# Editing a minibinder against ribonuclease H

The starting design is a 74-residue minibinder that rests its fourth helix, the end of its first helix and the loop after that first helix against ribonuclease H from Thermodesulfobacteriota. All structures and binding effects described here are computed, and none has been measured.

Target sequence: MSRIALFTDVSINTNLKIGFGAYLIIPESYLKEKLYDLNKKEVKLKKFESTSSTKLEIETLLWSLEELEKSHKEIALYGNVTIYTDSQCIAGLSGRRTKLERSEFKSSKTNKELNNALLYRRFYRFSDRLKFEIIKLKGHSTSIIKDKIHKMFSTVDKGSRKALRAYLDKNKLHNKSVA

Starting design: SDAERAARLIRIIRNFGMDDEDDALYALKKAAAQGVSADDMRERFARKLRRKIADPNLSEDDRVYYTDLLEELQ

The predicted pose of the binder on its target:
Amino acid sequence: MSRIALFTDVSINTNLKIGFGAYLIIPESYLKEKLYDLNKKEVKLKKFESTSSTKLEIETLLWSLEELEKSHKEIALYGNVTIYTDSQCIAGLSGRRTKLERSEFKSSKTNKELNNALLYRRFYRFSDRLKFEIIKLKGHSTSIIKDKIHKMFSTVDKGSRKALRAYLDKNKLHNKSVA
Amino acid sequence: SDAERAARLIRIIRNFGMDDEDDALYALKKAAAQGVSADDMRERFARKLRRKIADPNLSEDDRVYYTDLLEELQ
């Protein structure tokens, strides 16, 4: 069973609370191939409503993992997934687990569950079931190293931005910055 | 040792995904190379977190995130 590379990114209009999640799933061996032109076909897109920047990042990752399990059933048993993201929130979830579980995913200030508590629980259930690692990419790296990992990520990023822009234009809404 | 405490500080920040936030990790690594104590480095980053937590528009999820990191740095 080959390793699977999963790339995710999002684009959000925070005023409208509408955004698009994007993912790309490829065999990791494709990252080593000199002539691989996969980026133009396989980016998957989904609209999310009533969302926020952090929520959308987690929703998109969870959606992509569910789709991965549907398309690669054995992943849940033998897991070999590398997740590439620029999300601070996603990259920090493993370090937060102990404190979040001890607090039962509640705010000590409000004594109520955090808004994203269900998403955090779903993430940790995936983490217990799948053998994945998360690689955080630097979002504003000035290094001109054109490797396939950054090229694949850039394609996913552009996909989410283009989808949001097209949606806003089609509906004659204000086209604002992307996340 | 001070060097070991500085390295642990940087590792905690990275494990919380904060290594790119406002170039904070780069500034901390630069300060360590210049001989700034681990306590001074920790306090510089803690002040940044307290400023973020003080923002009245911060979501409760994010406030808890920064508070958890602040406690881990202590």

On the binder's first helix, Phe16 lies against target Gly95 and Arg96, and the following loop reaches target Gln88 and Lys136. On the fourth helix, binder Glu60 and Arg63 hydrogen-bond to target Ser107, while binder Asp61 nestles against the target loop from Leu114 to Asn116. Farther along, binder Asp68, Glu71 and Glu72 gather around target Lys99. Each mutant is made from, and compared with, the best design so far, called the parent sequence. Edits always refer to the binder.

1. Is predicted binding preserved, improved or reduced following Leu28Ala/Glu60Gln/Arg63Ser/Tyr65Leu? It is greatly reduced. In the parent sequence, Glu60 and Arg63 bond to target Ser107, Tyr65 leans on target Gln88 and Arg96, and Leu28 makes no lasting target contact. The mutant cannot be placed reliably on the target. Altering three contact residues at once may be responsible, but no single edit can be blamed.

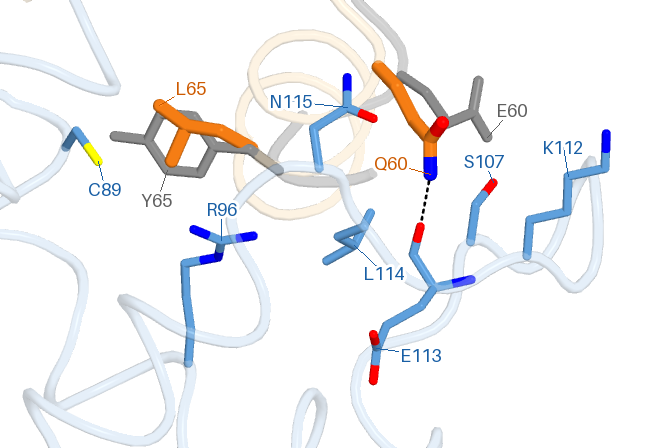
Glu60Gln and Tyr65Leu near target Arg96, Ser107 and Leu114, with old side chains in gray, new ones in orange and target residues in blue. In every panel, a dashed line is a polar contact in that particular model; the text follows the consensus of the predictions, so the two can differ.

2. Would Glu72Lys be expected to mature affinity? No, it sharply erodes predicted affinity. Binder Glu72 lies against target Lys99, and with lysine in its place no dependable binding arrangement emerges. Repulsion between the two lysines is plausible in this particular setting, though it is only an inference.

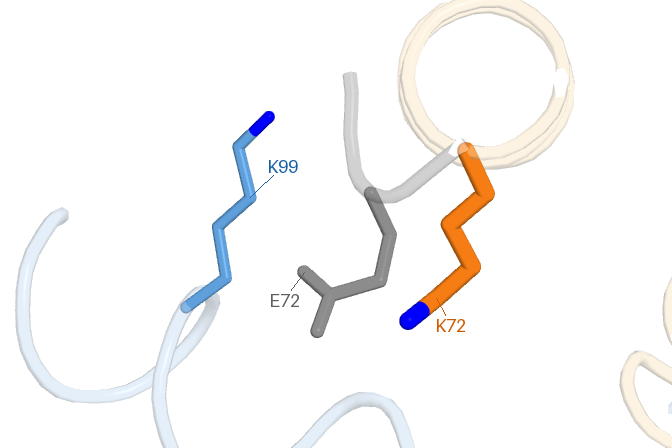
Glu72Lys beside target Lys99.

3. Would you agree that Gly17Phe/Asp20Glu/Asp68Leu makes a better predicted binder than the parent sequence? Disagree; it is predicted to bind far worse. Target Lys136 originally receives a backbone hydrogen bond from binder Gly17 and a salt bridge from Asp20, while binder Asp68 meets target Lys99. The mutant's placement is uncertain. A bulky ring and a longer acid may disturb the loop, and leucine removes a negative charge near a lysine.

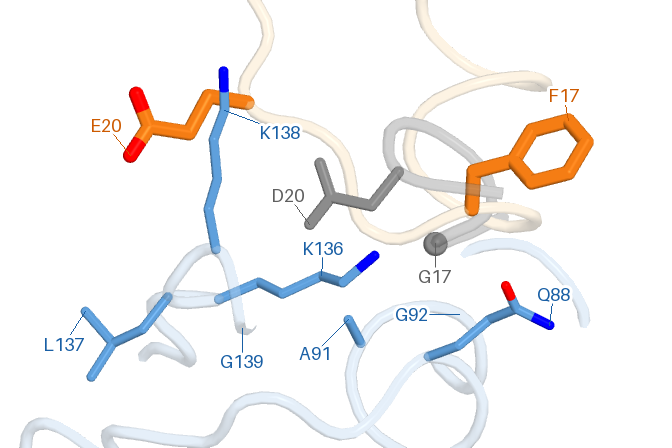
Asp20Glu and Gly17Phe laid onto the parent sequence's pose, near target Gln88, Lys136 and Lys138.

4. Is Asp20Val/Asp61His/Arg63Glu/Tyr65Val a gain, a loss or neutral for modelled binding? A large loss. The edits replace the binder's partners for target Lys136, Ser107 and Arg96, along with Asp61, which hydrogen-bonds to target Tyr120 and the backbone of Asn115 and Asn116. No trustworthy complex remains to show which replacement matters most.

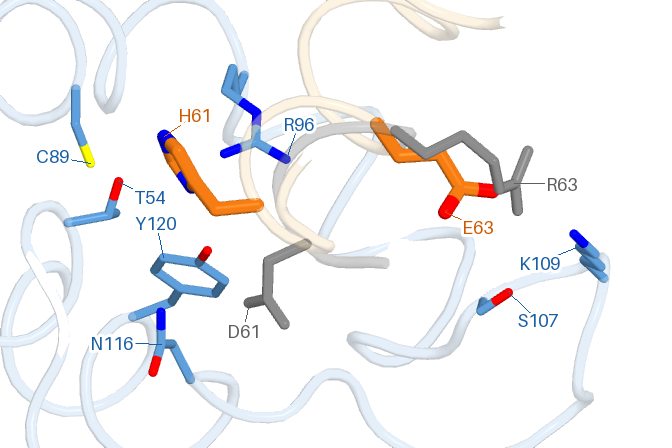
Asp61His and Arg63Glu laid onto the parent sequence's pose, near target Ser107, Lys109, Asn116 and Tyr120.

5. Is Glu60Tyr/Tyr65Phe/Glu71Phe predicted to hold onto the target as well as before? No, it is expected to hold less well. Binder Glu60 had bonded to target Ser107, and binder Glu71 had formed a salt bridge with target Lys99. The new contacts are unresolved, but uncharged rings may be poor substitutes for acids on this lysine-rich surface.

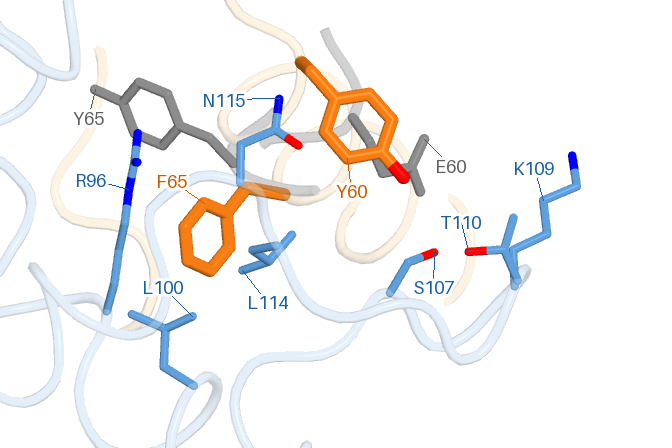
Glu60Tyr and Tyr65Phe near target Arg96, Ser107 and Leu114.

6. Does Gly17Asn/Asp19Ala/Asp20Gln/Tyr65Ser preserve, improve or reduce predicted binding? It reduces it severely. Binder Gly17 and Asp20 had engaged target Lys136, with Asp19 just brushing it, and Tyr65 had covered target Gln88 and Arg96. The mutant finds no convincing fit. Removing two loop acids may weaken attraction to the lysine, though the other edits could contribute.

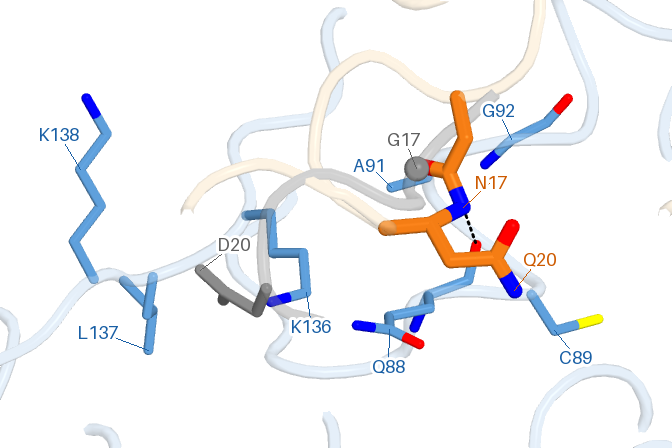
Gly17Asn and Asp20Gln near target Gln88, Lys136 and Lys138.

7. Would Ala7Arg/Glu60Asp/Tyr65His/Thr67Glu count as affinity-maturing in the predictions? Yes, predicted affinity rises, and this mutant becomes the parent sequence. The binder shifts position. Its shorter Asp60 still touches target Ser107 but now hydrogen-bonds to Thr110, and its His65 keeps contact with target Arg96 while leaving Gln88. Binder Phe16 gains target Lys99, whereas Gly17 and Asp20 lose their bonds to target Lys136. Binder positions 7 and 67 have no steady target contact before or after. The credit belongs to the four edits together.

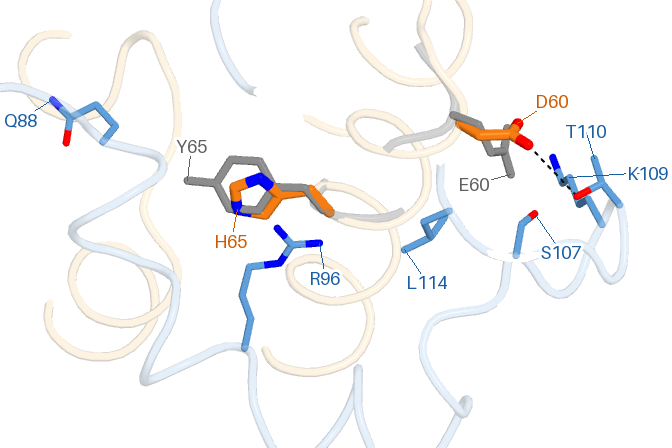
Glu60Asp and Tyr65His near target Gln88, Arg96, Ser107 and Thr110.

8. Suppose someone calls Met41Pro a better predicted binder than the parent sequence: do you agree? Agree, it is predicted to bind better, and the edit is carried forward. Neither residue at this third-helix position makes lasting contact with the target. Elsewhere, binder Asp20 and Asp62 gain hydrogen bonds to target Gln88 and Thr54 respectively, binder Asp61 settles against target Tyr120, and binder Phe16 leaves target Lys99. Proline often bends or breaks a helix, so it may act indirectly by adjusting the fold.

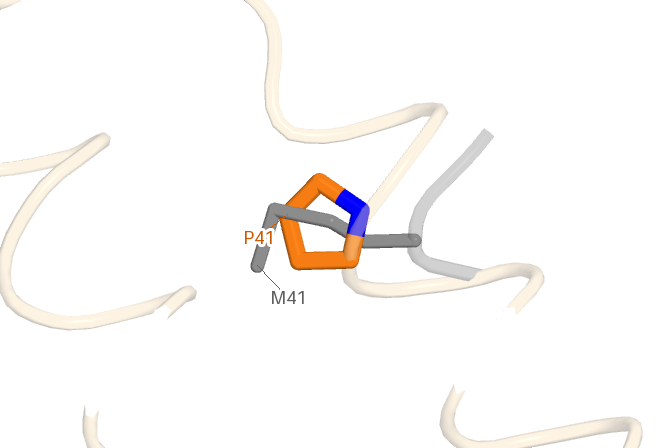
Met41Pro, with no target residue close enough to be drawn.

9. Would you call Asp2Glu a gain, a loss or neutral for computed binding? Neutral, so the parent sequence stays. Both acids sit at the start of the binder's first helix without engaging the target, and the edit preserves the charge.

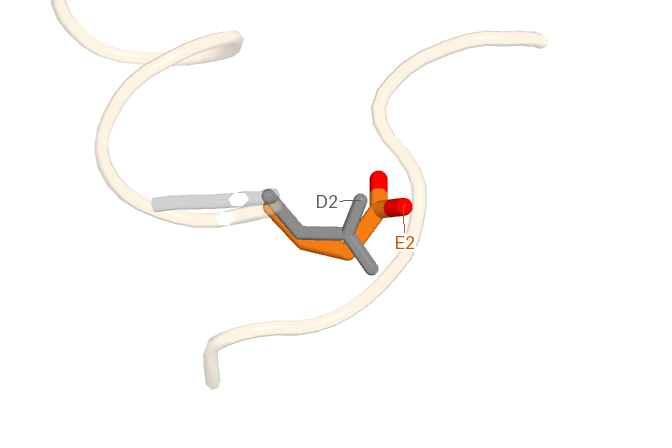
Asp2Glu, with no target residue near enough to show.

10. Does Asp61Pro hold the modelled target as well as before? No, its predicted grip is far weaker. Binder Asp61 fits against target Leu114, Asn115, Asn116 and Tyr120, hydrogen-bonding to the last three. Proline has no polar side chain to continue that network, which probably explains why the mutant has no well-defined docking position.

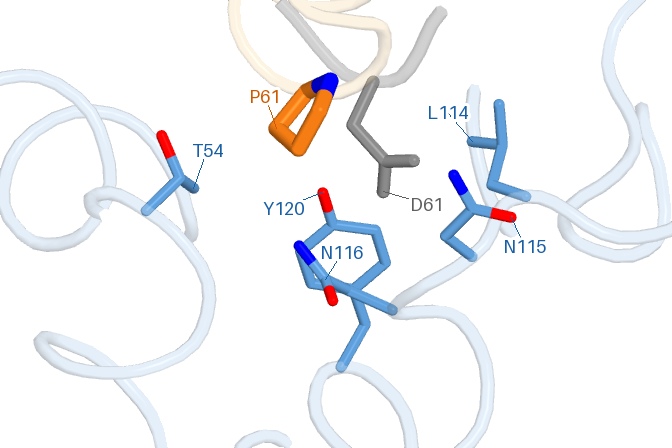
Asp61Pro laid onto the parent sequence's pose, near target Leu114, Asn115, Asn116 and Tyr120.

11. Following Asn15Gly/Asp60Glu/Asp62Gln/His65Tyr, is predicted binding preserved, improved or reduced? Much reduced. Binder position 15 keeps its backbone bond to target Gly95, position 62 still bonds to target Thr54, and position 60 continues to graze the target. Binder Tyr65 adds target Gln88 to its Arg96 contact, while binder Asp20 loses its bond to that glutamine. These modest differences do not explain so large a drop.

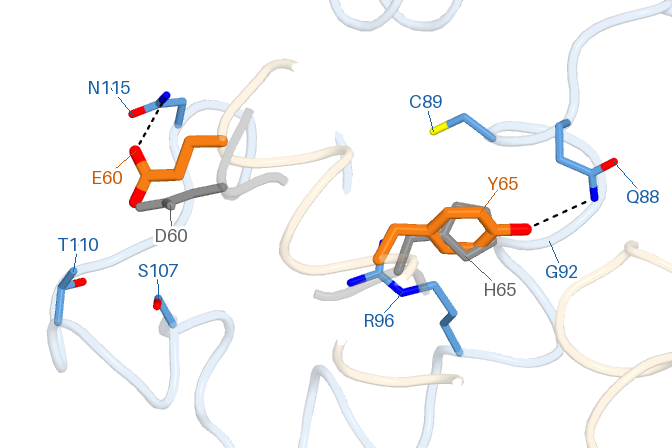
His65Tyr and Asp60Glu near target Gln88, Arg96, Ser107 and Thr110.

12. Should Phe16Val/Asp20Gly/Glu21His/Arg63Lys be expected to mature affinity? No, computed affinity falls steeply. Binder Phe16 had rested on target Gly95 and Arg96, Asp20 had bonded to target Gln88, and Arg63 to target Ser107. Now the binder moves, and none of the four edited positions holds a steady contact. Binder Glu71 and Glu72 also let go of target Lys99. New contacts, including a salt bridge from binder Asp22 to target Lys138, apparently cannot compensate.

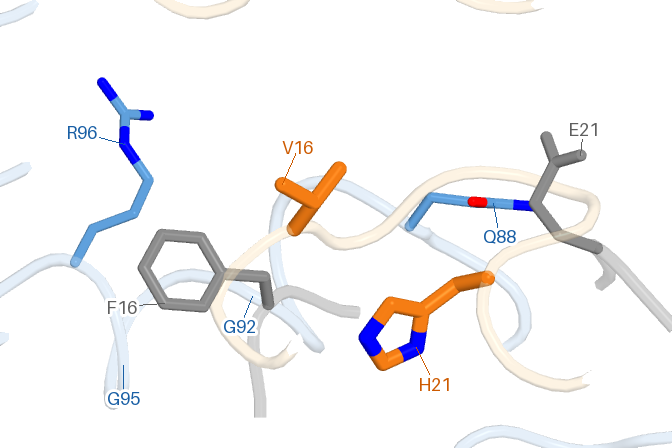
Phe16Val and Glu21His near target Gln88, Gly95 and Arg96.

13. Do you agree that Met18Phe/Gln34Glu/His65Gly should outdo the parent sequence? Disagree; it is predicted to bind worse. Binder Phe18 presses against target Gln88, which methionine only grazed, but Gly65 gives up most of histidine's contact with target Arg96. Binder position 34 stays out of contact. Binder Glu21 gains target Lys138 and Asp61 gains a backbone bond to target Arg96, while Asp20 loses its bond to target Gln88. This mixed exchange offers no clear cause.

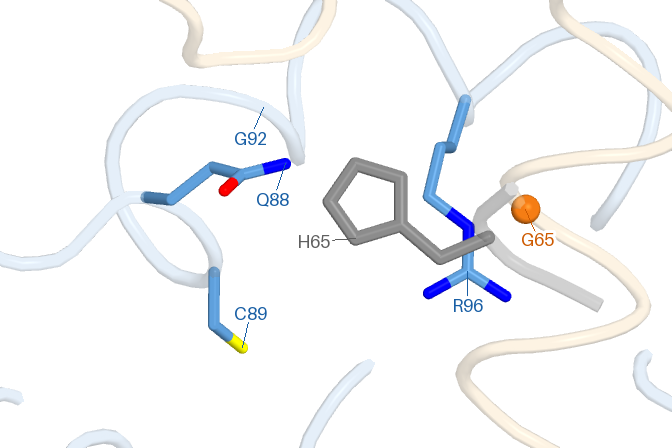
His65Gly near target Gln88, Cys89, Gly92 and Arg96.

14. Does Met18Phe/His65Gly/Glu72Lys rate as a gain, a loss or neutral in predicted binding? A gain, and it becomes the parent sequence. Binder Phe18 again lies against target Gln88, and Gly65 only skims target Arg96, perhaps making room for that arginine's new bond to the backbone of binder Asp61. Binder position 72 trades its salt bridge with target Lys99 for a faint touch on Gly95. Compared with the previous mutant, this one both lacks Gln34Glu and adds Glu72Lys, so neither difference is isolated, and the contacts do not explain the reversal. Glu72Lys alone was very harmful in the starting design, which suggests that its effect depends on its surroundings.

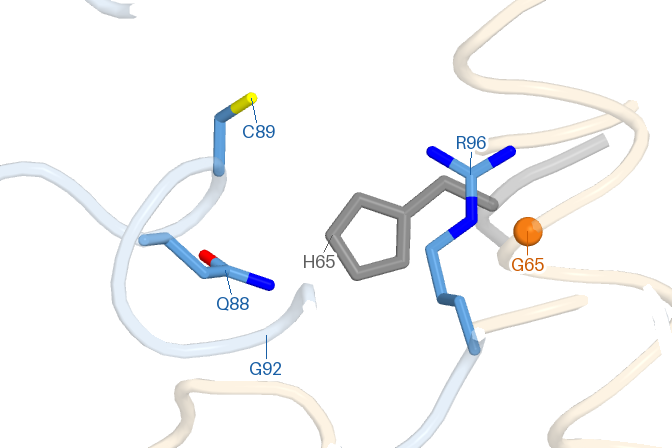
His65Gly with target Gln88, Gly92 and Arg96 nearby.

15. Is Gly17Glu/Asp19Ile/Val64Tyr expected to keep as good a hold on the target? No, its predicted hold is much poorer. Where valine touched only target Leu114, binder Tyr64 also reaches target Arg96, Lys99, Leu100 and Ser103. However, the binder shifts: positions 17 and 19 disengage, ending Asp19's salt bridge with target Lys136, while binder Asn15 and Phe16 lose target Gly95 and Phe16 also loses target Arg96. The richer contacts at one position seem not to repay these losses.

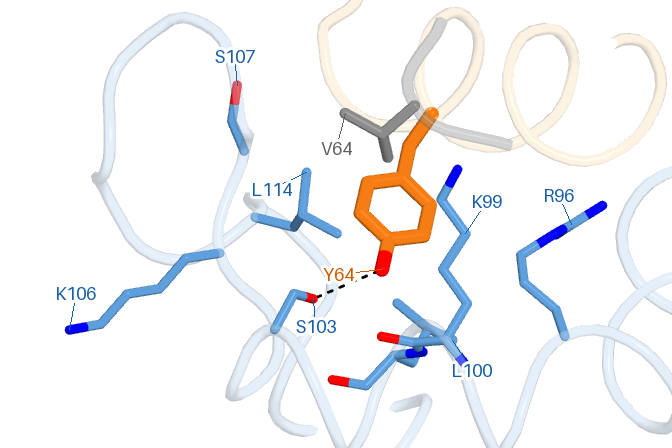
Val64Tyr among target Arg96, Lys99, Leu100, Ser103 and Leu114.

16. Does Asp61Tyr leave modelled binding preserved, improved or reduced? Heavily reduced. Binder Asp61 ties together target Arg96, Tyr120 and the backbone of Asn115 and Asn116, whereas the mutant cannot be positioned with confidence. Tyrosine is probably too large for this niche and lacks the carboxylate that suits backbone amide groups.

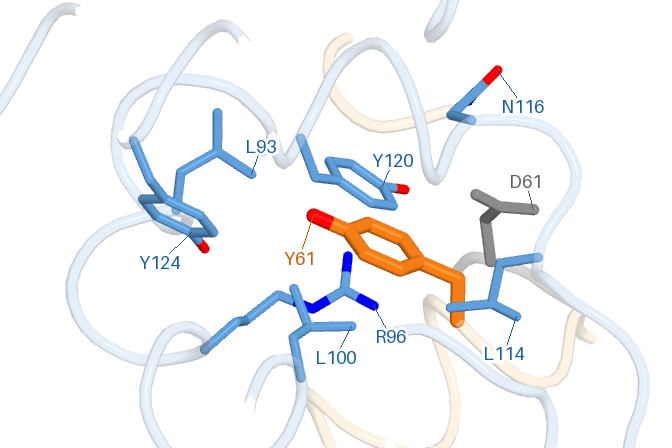
Asp61Tyr laid onto the parent sequence's pose, near target Arg96, Leu114, Asn116 and Tyr120.

17. Would Glu21Arg/Asp60Leu/Asp61Thr mature predicted affinity? No, it erodes it badly. Binder Glu21 had touched target Lys138 and bonded to the backbone of Gly139, Asp60 had bonded to target Ser107, and Asp61 had held its network around target Asn116. No reliable complex is predicted without these three acids. Lost hydrogen bonds and a new positive charge near target Lys138 may both contribute.

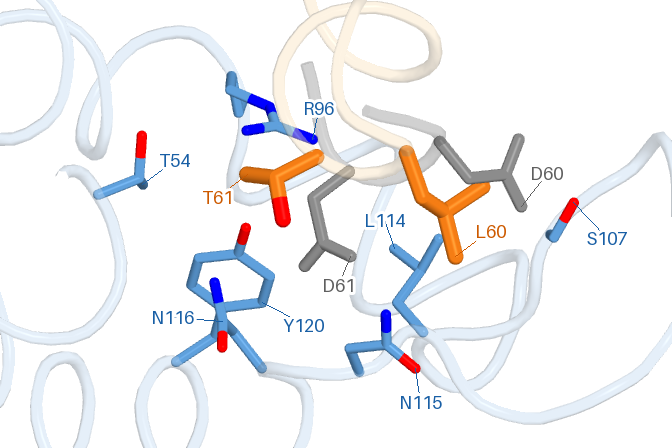
Asp61Thr and Asp60Leu laid onto the parent sequence's pose, near target Ser107, Asn115, Asn116 and Tyr120.

18. Would you agree that Asp19Arg should bind better than the parent sequence? Disagree; predicted binding is far worse. Binder Asp19 forms a salt bridge with target Lys136, and the arginine mutant has no settled position on the target. Reversing the charge probably turns that attraction into repulsion.

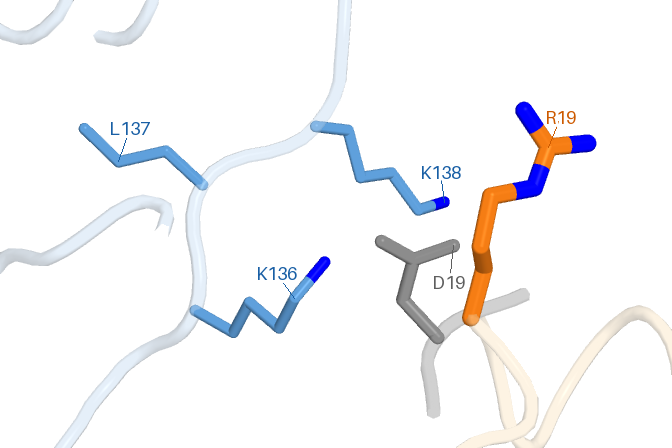
Asp19Arg laid onto the parent sequence's pose, near target Lys136, Leu137 and Lys138.

The best design overall is mutant 14, which carries Ala7Arg/Met18Phe/Met41Pro/Glu60Asp/Tyr65Gly/Thr67Glu/Glu72Lys relative to the start. It is predicted to bind far better than the starting design, and its interface is modelled with confidence.

Final design: SDAERARRLIRIIRNFGFDDEDDALYALKKAAAQGVSADDPRERFARKLRRKIADPNLSDDDRVGYEDLLEKLQ

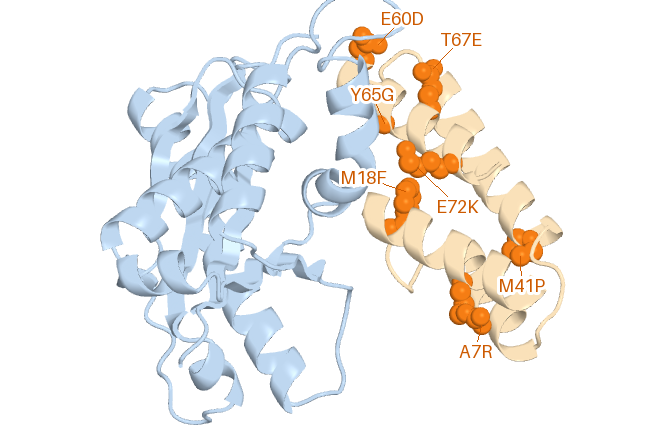
The whole final complex, with the target in pale blue, the binder in pale orange and side chains that differ from the start as orange spheres.

Against this target, the predictions favor a binder that presents acids to the lysines and exposed loop backbone. The clearest cases are binder Asp61, a short carboxylate beside target Asn115, Asn116 and Tyr120, and binder Asp19, paired with target Lys136. Binder Asp20 and Glu21 face target Lys138, and binder Asp68 and Glu71 face target Lys99. Hydrogen-bonding side chains at binder positions 60 and 63 serve target Ser107. For close packing, the favored binder places Phe16 on target Gly95 and Arg96, Phe18 on target Gln88, and a compact Val64 on target Leu114. Apart from 19 and 61, these positions change only in combinations, so their individual needs are less certain.

The predictions disfavor proline or a bulky ring at binder position 61, a positive charge at 19, and combinations that strip acids from the interface or pull Phe16 away. Binder positions 65 and 72 appear to depend on context, so edits there are best judged together with the rest of the sequence.